# A nanobody against a DUF488 family protein, mutation by mutation

The surface this binder covers is a patchwork of loops, helices and strands on a DUF488 family protein from Phycisphaerae. Nonpolar side chains lie there among acidic ones. The binder is a 113-residue nanobody, numbered sequentially along its chain rather than by an antibody scheme. All structures and binding outcomes here are computed, and none comes from an assay.

Target: MIKVKHLMDALEPDDGQRLWVEAVGLARDLREWCKVDHVLSHLGPSANLTDWFEKHPDGYDYFRTRYHEALAKSPYKVALQHLAKAAIDENFTLLHTGDDPSQNAASALHEFLSELRAWSPKQEG

Starting design: DVQLVESGGGLVQPGGSLRLSCAASESISIDHIDAWYRQGPGEQRELVAVITRDKHTGYADSVKGRFTISRDNAKNMVYLLMSNLRPEDTAVYYCNRGDYDPWGQGTQVTVSS

Predicted starting complex, target first:
């Protein structure tokens, strides 16, 4: 299962592996203090797209579409497919610091992973 | 480079209060997490409080309920209100955004009768 949470939300037993997915990095002592298992900033939206969305908060649909296009072309698409498959048997939490709990980079990535899961079961046979 | 300047330290009696300030030259918007650290004599620097740009907060157990971190995004300021101070709070206090920035000189807090 994959959840989306704010970085500062209370830890829950079913969080599983806690994954930071914003494009900006997260320093080691903050990772440890916030119990972040992996920093996956390379899967985040570009700095330019992030800056654009900060200036256009009404523009989530455009932000998500451009982010999904980048993920689909990314050299990390295979890693994203593996994460989507692993989430069948394991828990993961995507972490963000956005103001809106439903319109942020982690929620957009969650949606992308859900679509990959729906399309992928035949590839491993 | 972002320059971080800590201020507001001093000598206080046990049970007293101090308010520390952290001024940044700019670029706070790139890292949405600010932190206060402290380093006591002969000890490692430790995190005591964190705040996100959207003002979610976290505290070390040793200071929870006594310290309050806050920020003013318009002024690029981060604060630490310390109440009910104890001798074990004696340390040099630093602000930083993890270790992305050069460390400032810090501000000394001494709690002694």
């Amino acid at each position: 299962m994959i959840k989306v949470k704010h970085l500062m939300d209370a830890l829950e037993p079913d969080d599983g592996q806690r994954l930071w997915v914003e494009a900006v990095g997260l320093a080691r002592d903050l990772r440890e203090w916030c119990k972040v298992d992996h920093v996956l900033s390379h899967l985040g939206p570009s700095a330019n797209l992030t800056d654009w969305f900060e200036k256009h908060p009404d523009g989530y649909d455009y932000f998500r579409t451009r982010y999904h296009e980048a993920l689909a072309k990314s050299p990390y698409k295979v890693a994203l497919q593996h994460l989507a498959k692993a989430a069948i048997d394991e828990n993961f939490t995507l972490l963000h610091t956005g103001d809106d709990p439903s319109q942020n980079a982690a929620s957009a990535l969650h949606e992308f992973l859900s679509e990959l899961r729906a399309w992928s079961p035949k590839q491993e046979g | 480079d972002v320059q971080l300047v800590e201020s507001g330290g001093g000598l206080v009696q046990p049970g007293g209060s101090l308010r520390l300030s952290c001024a940044a030259s700019e670029s706070i918007s790139i890292d949405h997490i600010d932190a206060w650290y402290r380093q006591g004599p002969g000890e490692q620097r430790e995190l005591v409080a964190v705040i996100t740009r959207d003002k979610h907060t976290g505290y070390a157990d040793s200071v929870k309920g006594r310290f309050t971190i806050s920020r003013d995004n318009a002024k690029n300021m981060v604060y630490l209100l310390m109440s009910n101070l104890r001798p074990e709070d004696t340390a040099v206090y630093y602000c930083n955004r993890g270790d992305y920035d050069p460390w400032g000189q810090g501000t000394q807090v001494t709690v002694s009768s």

At the start, the binder's CDR1 loop meets target Leu7, Leu30 and Glu54, while CDR2 lies against His6, Met8, Trp33, Thr97 and Asp99. CDR3 touches target Ala27, and the framework rests on Asp29, Leu30 and Trp33. Every mutation is made in the binder and judged against the running best.

## Trial 1: p.His56Arg

The p.His56Arg variant is predicted to gain affinity. In CDR2, arginine keeps histidine's packing on target His6 and Met8, adding a hydrogen bond to the Met8 backbone and a salt bridge with Asp9. Its reach and positive charge probably suit this acidic spot. The variant becomes the running best.

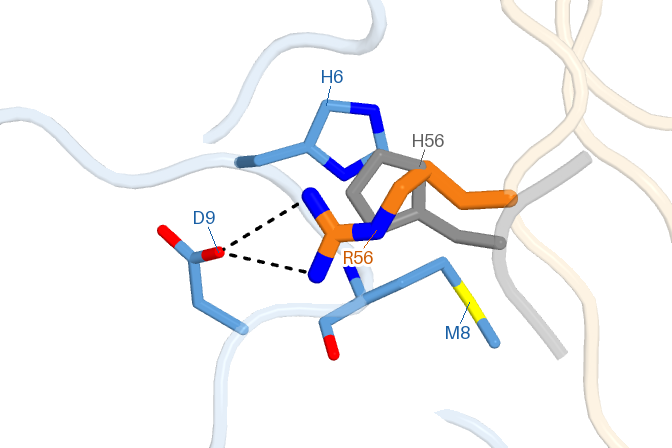
Binder p.His56Arg beside target His6, Met8 and Asp9, with the old side chain gray, the new one orange and target residues blue. These views use one predicted model apiece and draw its polar contacts as dashes; the text follows the consensus of the predictions, so the two can differ.

## Trial 2: p.His32Tyr

After p.His32Tyr, the binder is expected to bind as before. Both rings pack from CDR1 on target Trp20, Glu22 and Val24, but tyrosine loses the packing and hydrogen bond with Thr97. That contact seems dispensable here. His32 stays.

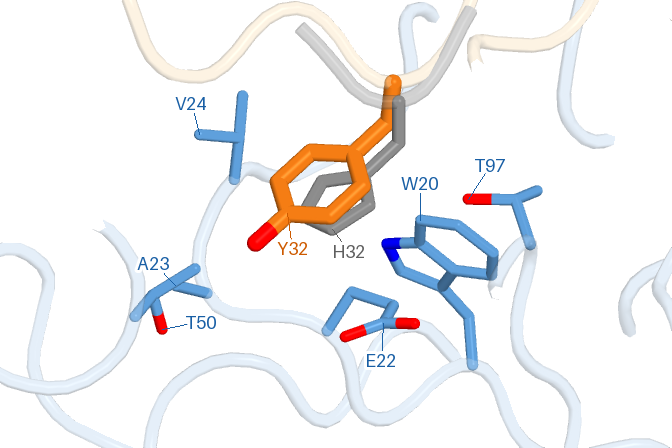
Binder p.His32Tyr near target Trp20, Glu22, Val24 and Thr97.

## Trial 3: p.Asp54Tyr/p.Arg56Thr

Introducing p.Asp54Tyr/p.Arg56Thr lowers predicted affinity. In CDR2, Tyr54 trades a hydrogen bond with target His6 for one with target Glu54. Thr56, short and neutral, still packs but loses the Asp9 salt bridge and the bond to Met8. Losing arginine plausibly contributes, though the pair cannot be separated. Neither is kept.

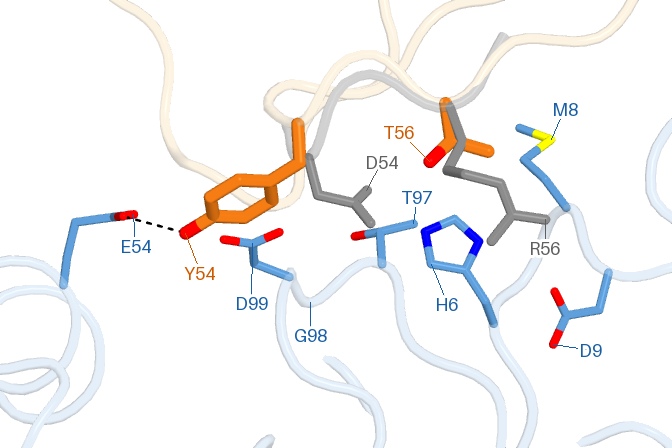
Binder p.Asp54Tyr/p.Arg56Thr with target His6, Met8, Asp9, Glu54 and Asp99.

## Trial 4: p.Ile30Arg/p.Val50Tyr

Set against the running best, p.Ile30Arg/p.Val50Tyr shows far inferior modelled binding. CDR1 residue 30 shifts from target Thr50 to Ala47 and Asp51. In CDR2, Tyr50 adds target Leu30 to valine's contacts with Met8 and Trp33, but binder Ile33, Thr52 and Arg56 lose contacts. The ring may crowd this patch, or arginine may be responsible. Both are dropped.

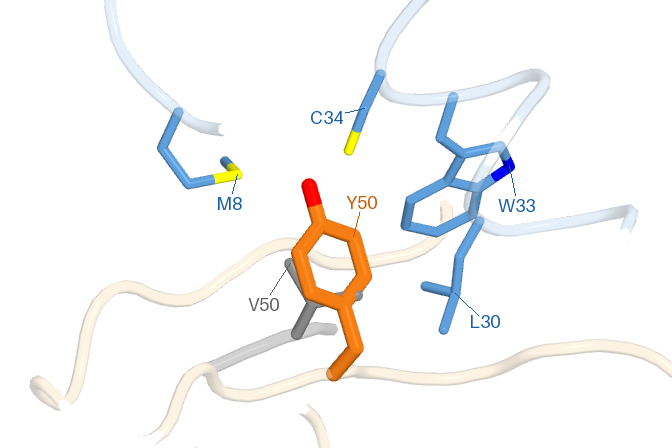
Binder p.Val50Tyr among target Met8, Leu30, Trp33 and Cys34.

## Trial 5: p.Thr52His/p.Asp54Trp

The pair p.Thr52His/p.Asp54Trp appears inconsequential for predicted binding, although the binder sits differently. Both CDR2 residues leave target His6. His52 also leaves Met8, packing on Val24 and hydrogen-bonding to Thr97, while Trp54 only grazes target Glu54. New contacts may offset the lost ones. The running best stands.

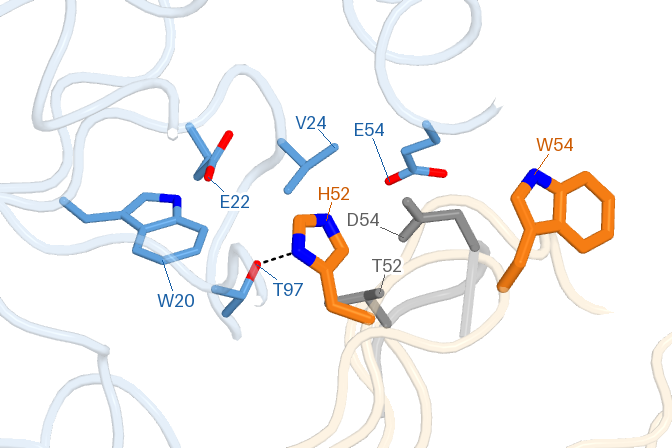
Binder p.Thr52His/p.Asp54Trp near target Val24, Glu54 and Thr97, with the old binder laid onto the new pose.

## Trial 6: p.Val50Leu/p.Gly98Asn

Relative to the running best, p.Val50Leu/p.Gly98Asn is expected to benefit binding. Leu50 keeps target Met8 and Trp33 and reaches Leu30, plausibly filling this nonpolar patch better. In CDR3, Asn98 packs on target Val24, replacing glycine's backbone hydrogen bond with Ala27. Binder Arg56 loses its bond to the Met8 backbone. Either mutation could supply the gain, and both carry forward.

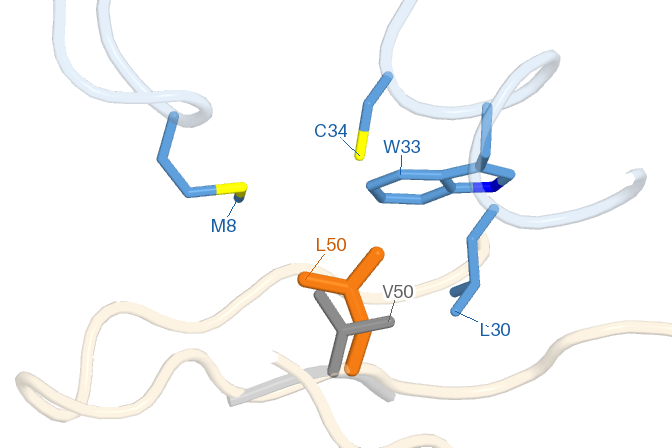
Binder p.Val50Leu among target Met8, Leu30, Trp33 and Cys34.

## Trial 7: p.Ala35Trp/p.Gly58Trp

The p.Ala35Trp/p.Gly58Trp variant is predicted to lose much affinity. Two small residues that scarcely reached the target become large rings: Trp35 in CDR1 packs on target Ala27 and Leu30, and Trp58 in CDR2 on Met8 and Trp33. Target Asp29 loses binder Tyr37 but gains a salt bridge with binder Arg45. The added bulk may disturb the fit, and the pair is discarded.

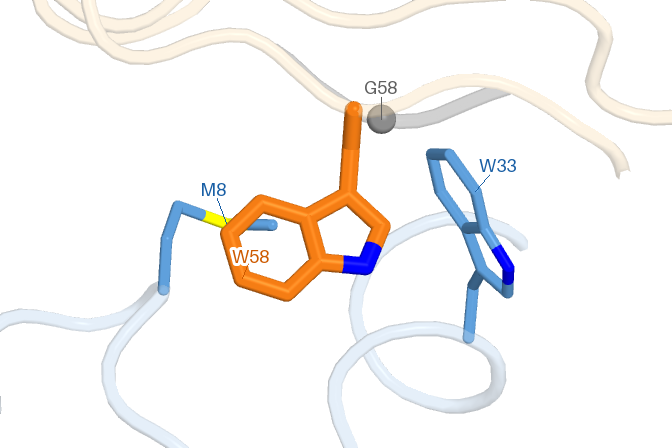
Binder p.Gly58Trp beside target Met8 and Trp33.

## Trial 8: p.Ile33Met

After p.Ile33Met, the binder is predicted to bind more loosely. This CDR1 residue keeps target Leu30 and adds Leu7, so the contacts do not explain the loss. Flexible methionine may cost more to hold still than branched isoleucine. Ile33 stays.

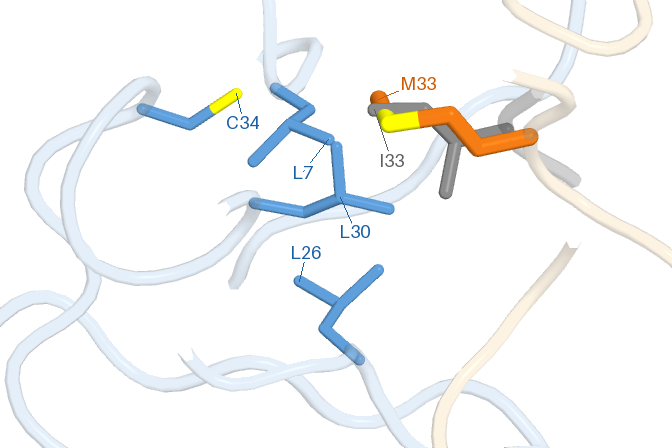
Binder p.Ile33Met near target Leu7, Leu26 and Leu30.

## Trial 9: p.Ile28Met/p.Gly58Lys

Introducing p.Ile28Met/p.Gly58Lys raises predicted affinity. CDR1 residue 28 has no lasting target contact in either form. Where glycine only brushed the surface, Lys58 packs on target Trp33 and hydrogen-bonds to its backbone, which suits a slender chain with a polar tip.

CDR1 also rearranges. Binder Ile30 gains a backbone hydrogen bond to target Thr97, binder His32 leaves Trp20, Glu22 and Thr97, and binder Asp31 approaches the like-charged Glu22. The credit cannot be divided, and both mutations join the running best.

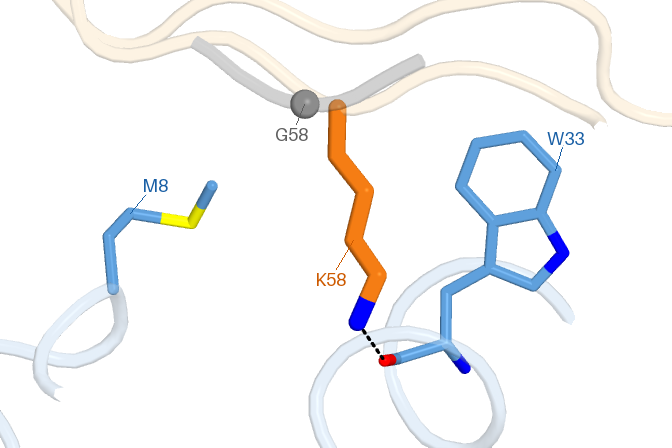
Binder p.Gly58Lys beside target Met8 and Trp33.

## Trial 10: p.Asp31Ile/p.Leu50Val

Compared with the running best, p.Asp31Ile/p.Leu50Val has far inferior computed binding. Ile31 removes the charge near target Glu22, packs on Trp20 and Val24, and takes over the backbone bond to Thr97 from binder Ile30. Val50 touches the same target residues as leucine, so the visible disturbance is mainly in CDR1. Neither is kept.

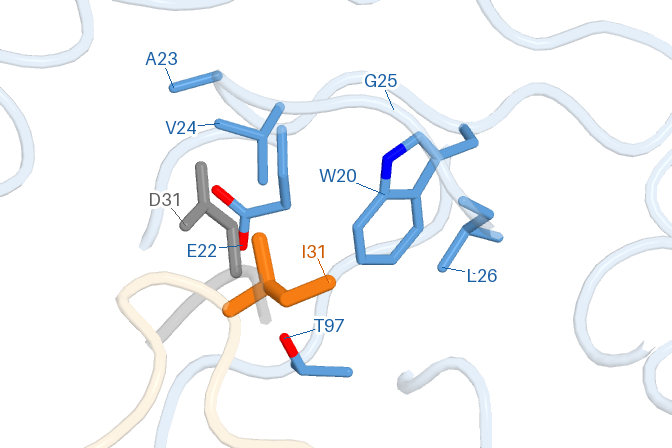
Binder p.Asp31Ile near target Trp20, Glu22, Val24 and Thr97.

## Trial 11: p.Asp31Glu/p.Leu50Glu

The pair p.Asp31Glu/p.Leu50Glu appears highly detrimental to predicted binding. No reliable pose emerges, so new contacts cannot be read. Burying charge where Leu50 met target Met8, Leu30 and Trp33 would be costly, and a longer acid at 31 could worsen repulsion from target Glu22. Both explanations are conjecture, and the pair is dropped.

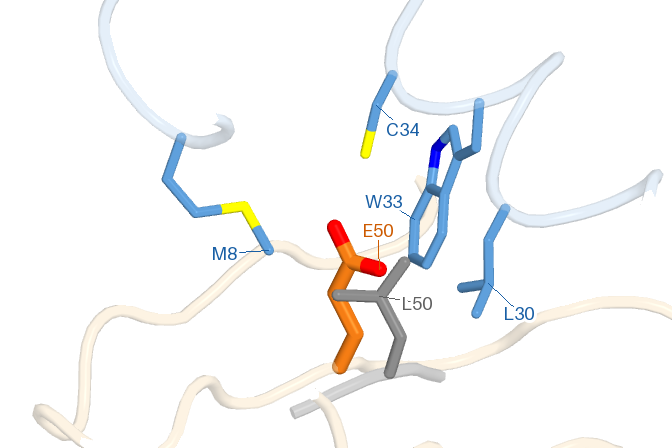
Binder p.Leu50Glu with target Met8, Leu30, Trp33 and Cys34.

## Trial 12: p.Ser29His/p.Asp99His

The pair p.Ser29His/p.Asp99His is expected to be detrimental to binding. In CDR1, His29 preserves serine's hydrogen bond to target Asp51. In CDR3, aspartate packed on target Gly25, Leu26 and Ala27, whereas His99 retains only Ala27. Despite gains elsewhere, the binder loses packing on target Leu30 and the bond from its Lys58 to target Trp33. The running best stands.

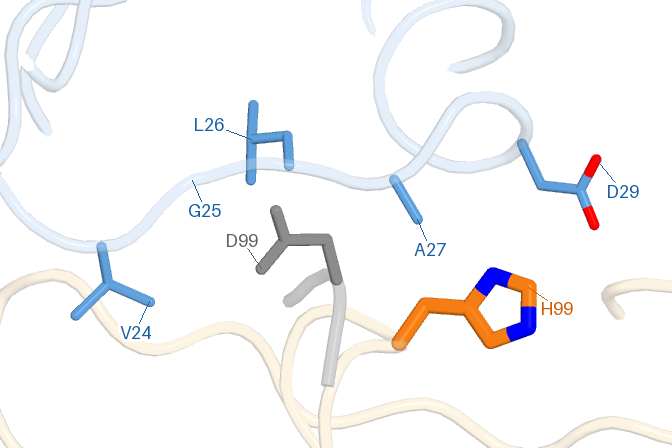
Binder p.Asp99His beside target Gly25, Leu26 and Ala27.

## Trial 13: p.Asn98Tyr/p.Asp99Val

The p.Asn98Tyr/p.Asp99Val variant suffers a large predicted loss of affinity. Tyr98 still packs on target Val24 but lacks the hydrogen bond that asparagine makes to the Gly25 backbone in the running best. Val99 loses target Leu26. Compact polar residues may fit this target loop better, and both mutations are discarded.

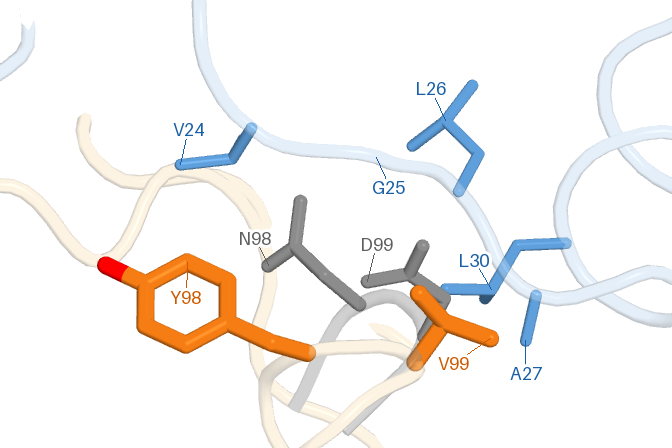
Binder p.Asn98Tyr/p.Asp99Val along target Val24, Gly25, Leu26 and Ala27.

## Trial 14: p.Tyr59Phe

After p.Tyr59Phe, the binder is expected to bind as before. Either CDR2 ring merely skims target Trp33, so the hydroxyl seems to contribute little. Tyr59 stays.

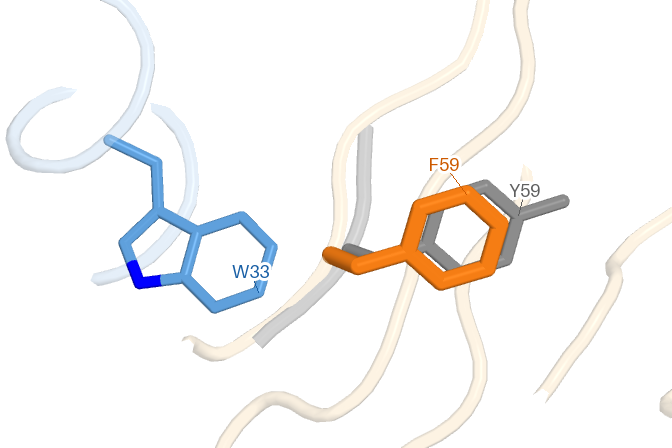
Binder p.Tyr59Phe near target Trp33.

## Trial 15: p.Tyr59His

Introducing p.Tyr59His leaves predicted affinity essentially unchanged. The smaller, more polar ring has the same glancing contact with target Trp33, suggesting a tolerant position at the rim. Tyr59 is retained.

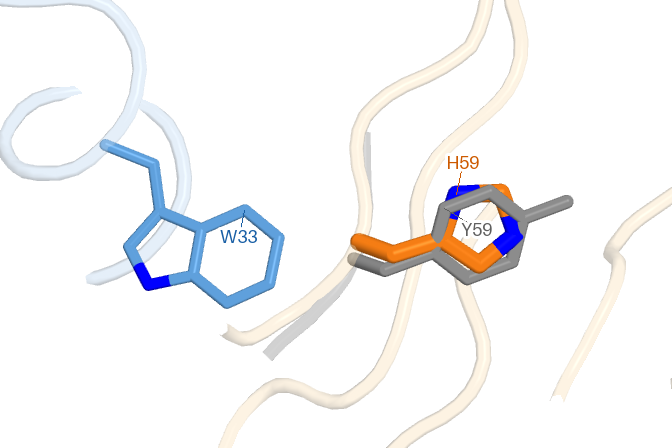
Binder p.Tyr59His near target Trp33.

## Trial 16: p.Asp31Tyr

Set against the running best, p.Asp31Tyr is indistinguishable in modelled binding. Tyrosine keeps target Val24 and removes the like charge near Glu22. Binder Ile30 loses target Thr97 and Gly98 but gains Val24 and Asp51. These changes may cancel, and Asp31 stays.

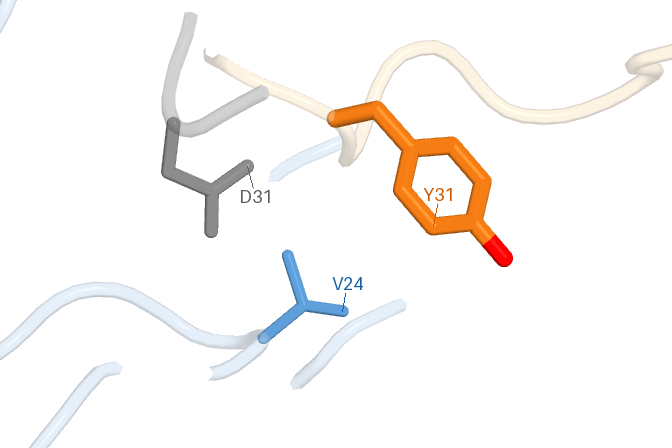
Binder p.Asp31Tyr beside target Val24, with the old binder laid onto the new pose.

## Trial 17: p.Asp99Ser

On its own, p.Asp99Ser appears detrimental to predicted binding. Serine hydrogen-bonds to target Asp29 but gives up Gly25, Leu26 and Ala27. Binder Leu50 loses target Leu30, and binder Lys58 loses its bond to Trp33. Every replacement at binder position 99 loses target Leu26, suggesting that aspartate helps seat CDR3. It is retained.

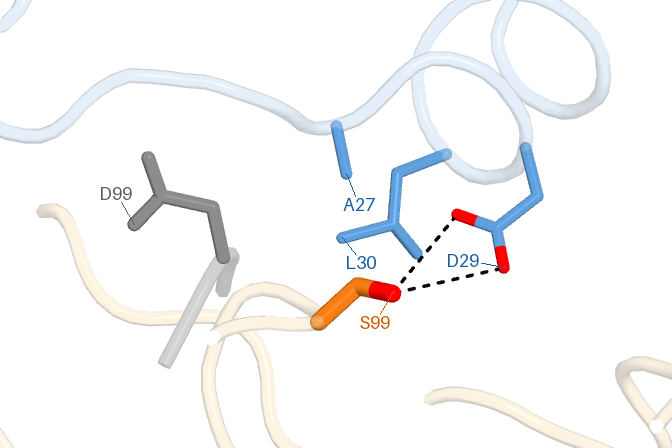
Binder p.Asp99Ser near target Ala27, Asp29 and Leu30, with the old binder laid onto the new pose.

## Trial 18: p.Asp31Ile

The single mutation p.Asp31Ile is predicted to be very detrimental to binding. As in trial 10, isoleucine packs on target Trp20 and Val24 and takes the Thr97 backbone bond from binder Ile30. It could therefore account for that earlier loss without Val50. Tyrosine also removes the charge and displaces Ile30 at no predicted cost, so the cause may be isoleucine's branched shape or its shift toward Trp20. Asp31 stays.

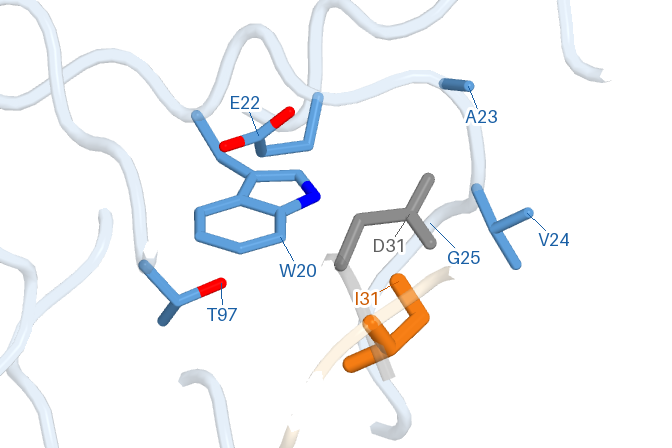
Binder p.Asp31Ile near target Trp20, Glu22, Val24 and Thr97.

## The final design

The best design comes from trial 9 and carries p.Ile28Met/p.Val50Leu/p.His56Arg/p.Gly58Lys/p.Gly98Asn. It is predicted to bind far better than the starting design, with a confidently modelled interface.

Final design: DVQLVESGGGLVQPGGSLRLSCAASESMSIDHIDAWYRQGPGEQRELVALITRDKRTKYADSVKGRFTISRDNAKNMVYLLMSNLRPEDTAVYYCNRNDYDPWGQGTQVTVSS

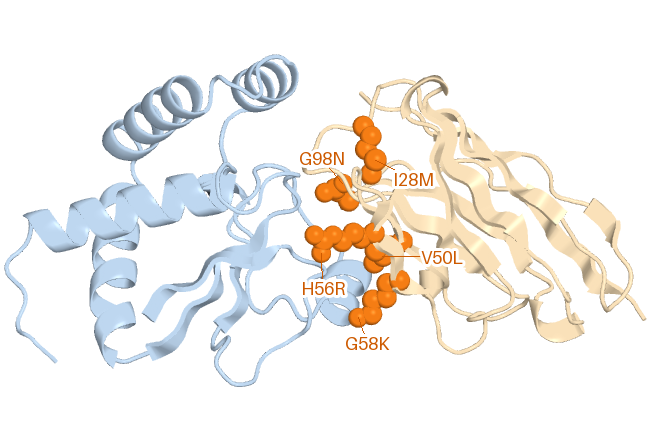
The whole final complex, with the target pale blue, the binder pale orange and side chains that differ from the start as orange spheres.

## What this target wants

The predictions favor medium-sized aliphatic side chains against target Met8, Leu30 and Trp33, supplied by binder Ile33, Leu47 and Leu50. Beside these they favor long, positive residues: binder Arg56 reaching target Asp9, and binder Lys58 lying on target Trp33. Along the target loop from Val24 to Ala27, they favor the compact, polar Asn98 and Asp99 of CDR3. Of the retained mutations, only Arg56 is tested alone.

Binder position 59 tolerates the rings tried, and positions 31 and 32 accept tyrosine without gain. The predictions argue against isoleucine at binder position 31, methionine at 33 and replacing the aspartate at 99. Less certainly, because the evidence comes from pairs, they disfavor tyrosine or glutamate at 50 and tryptophans at 35 and 58. Throughout, adding a contact or removing a like charge is no guarantee of better predicted binding.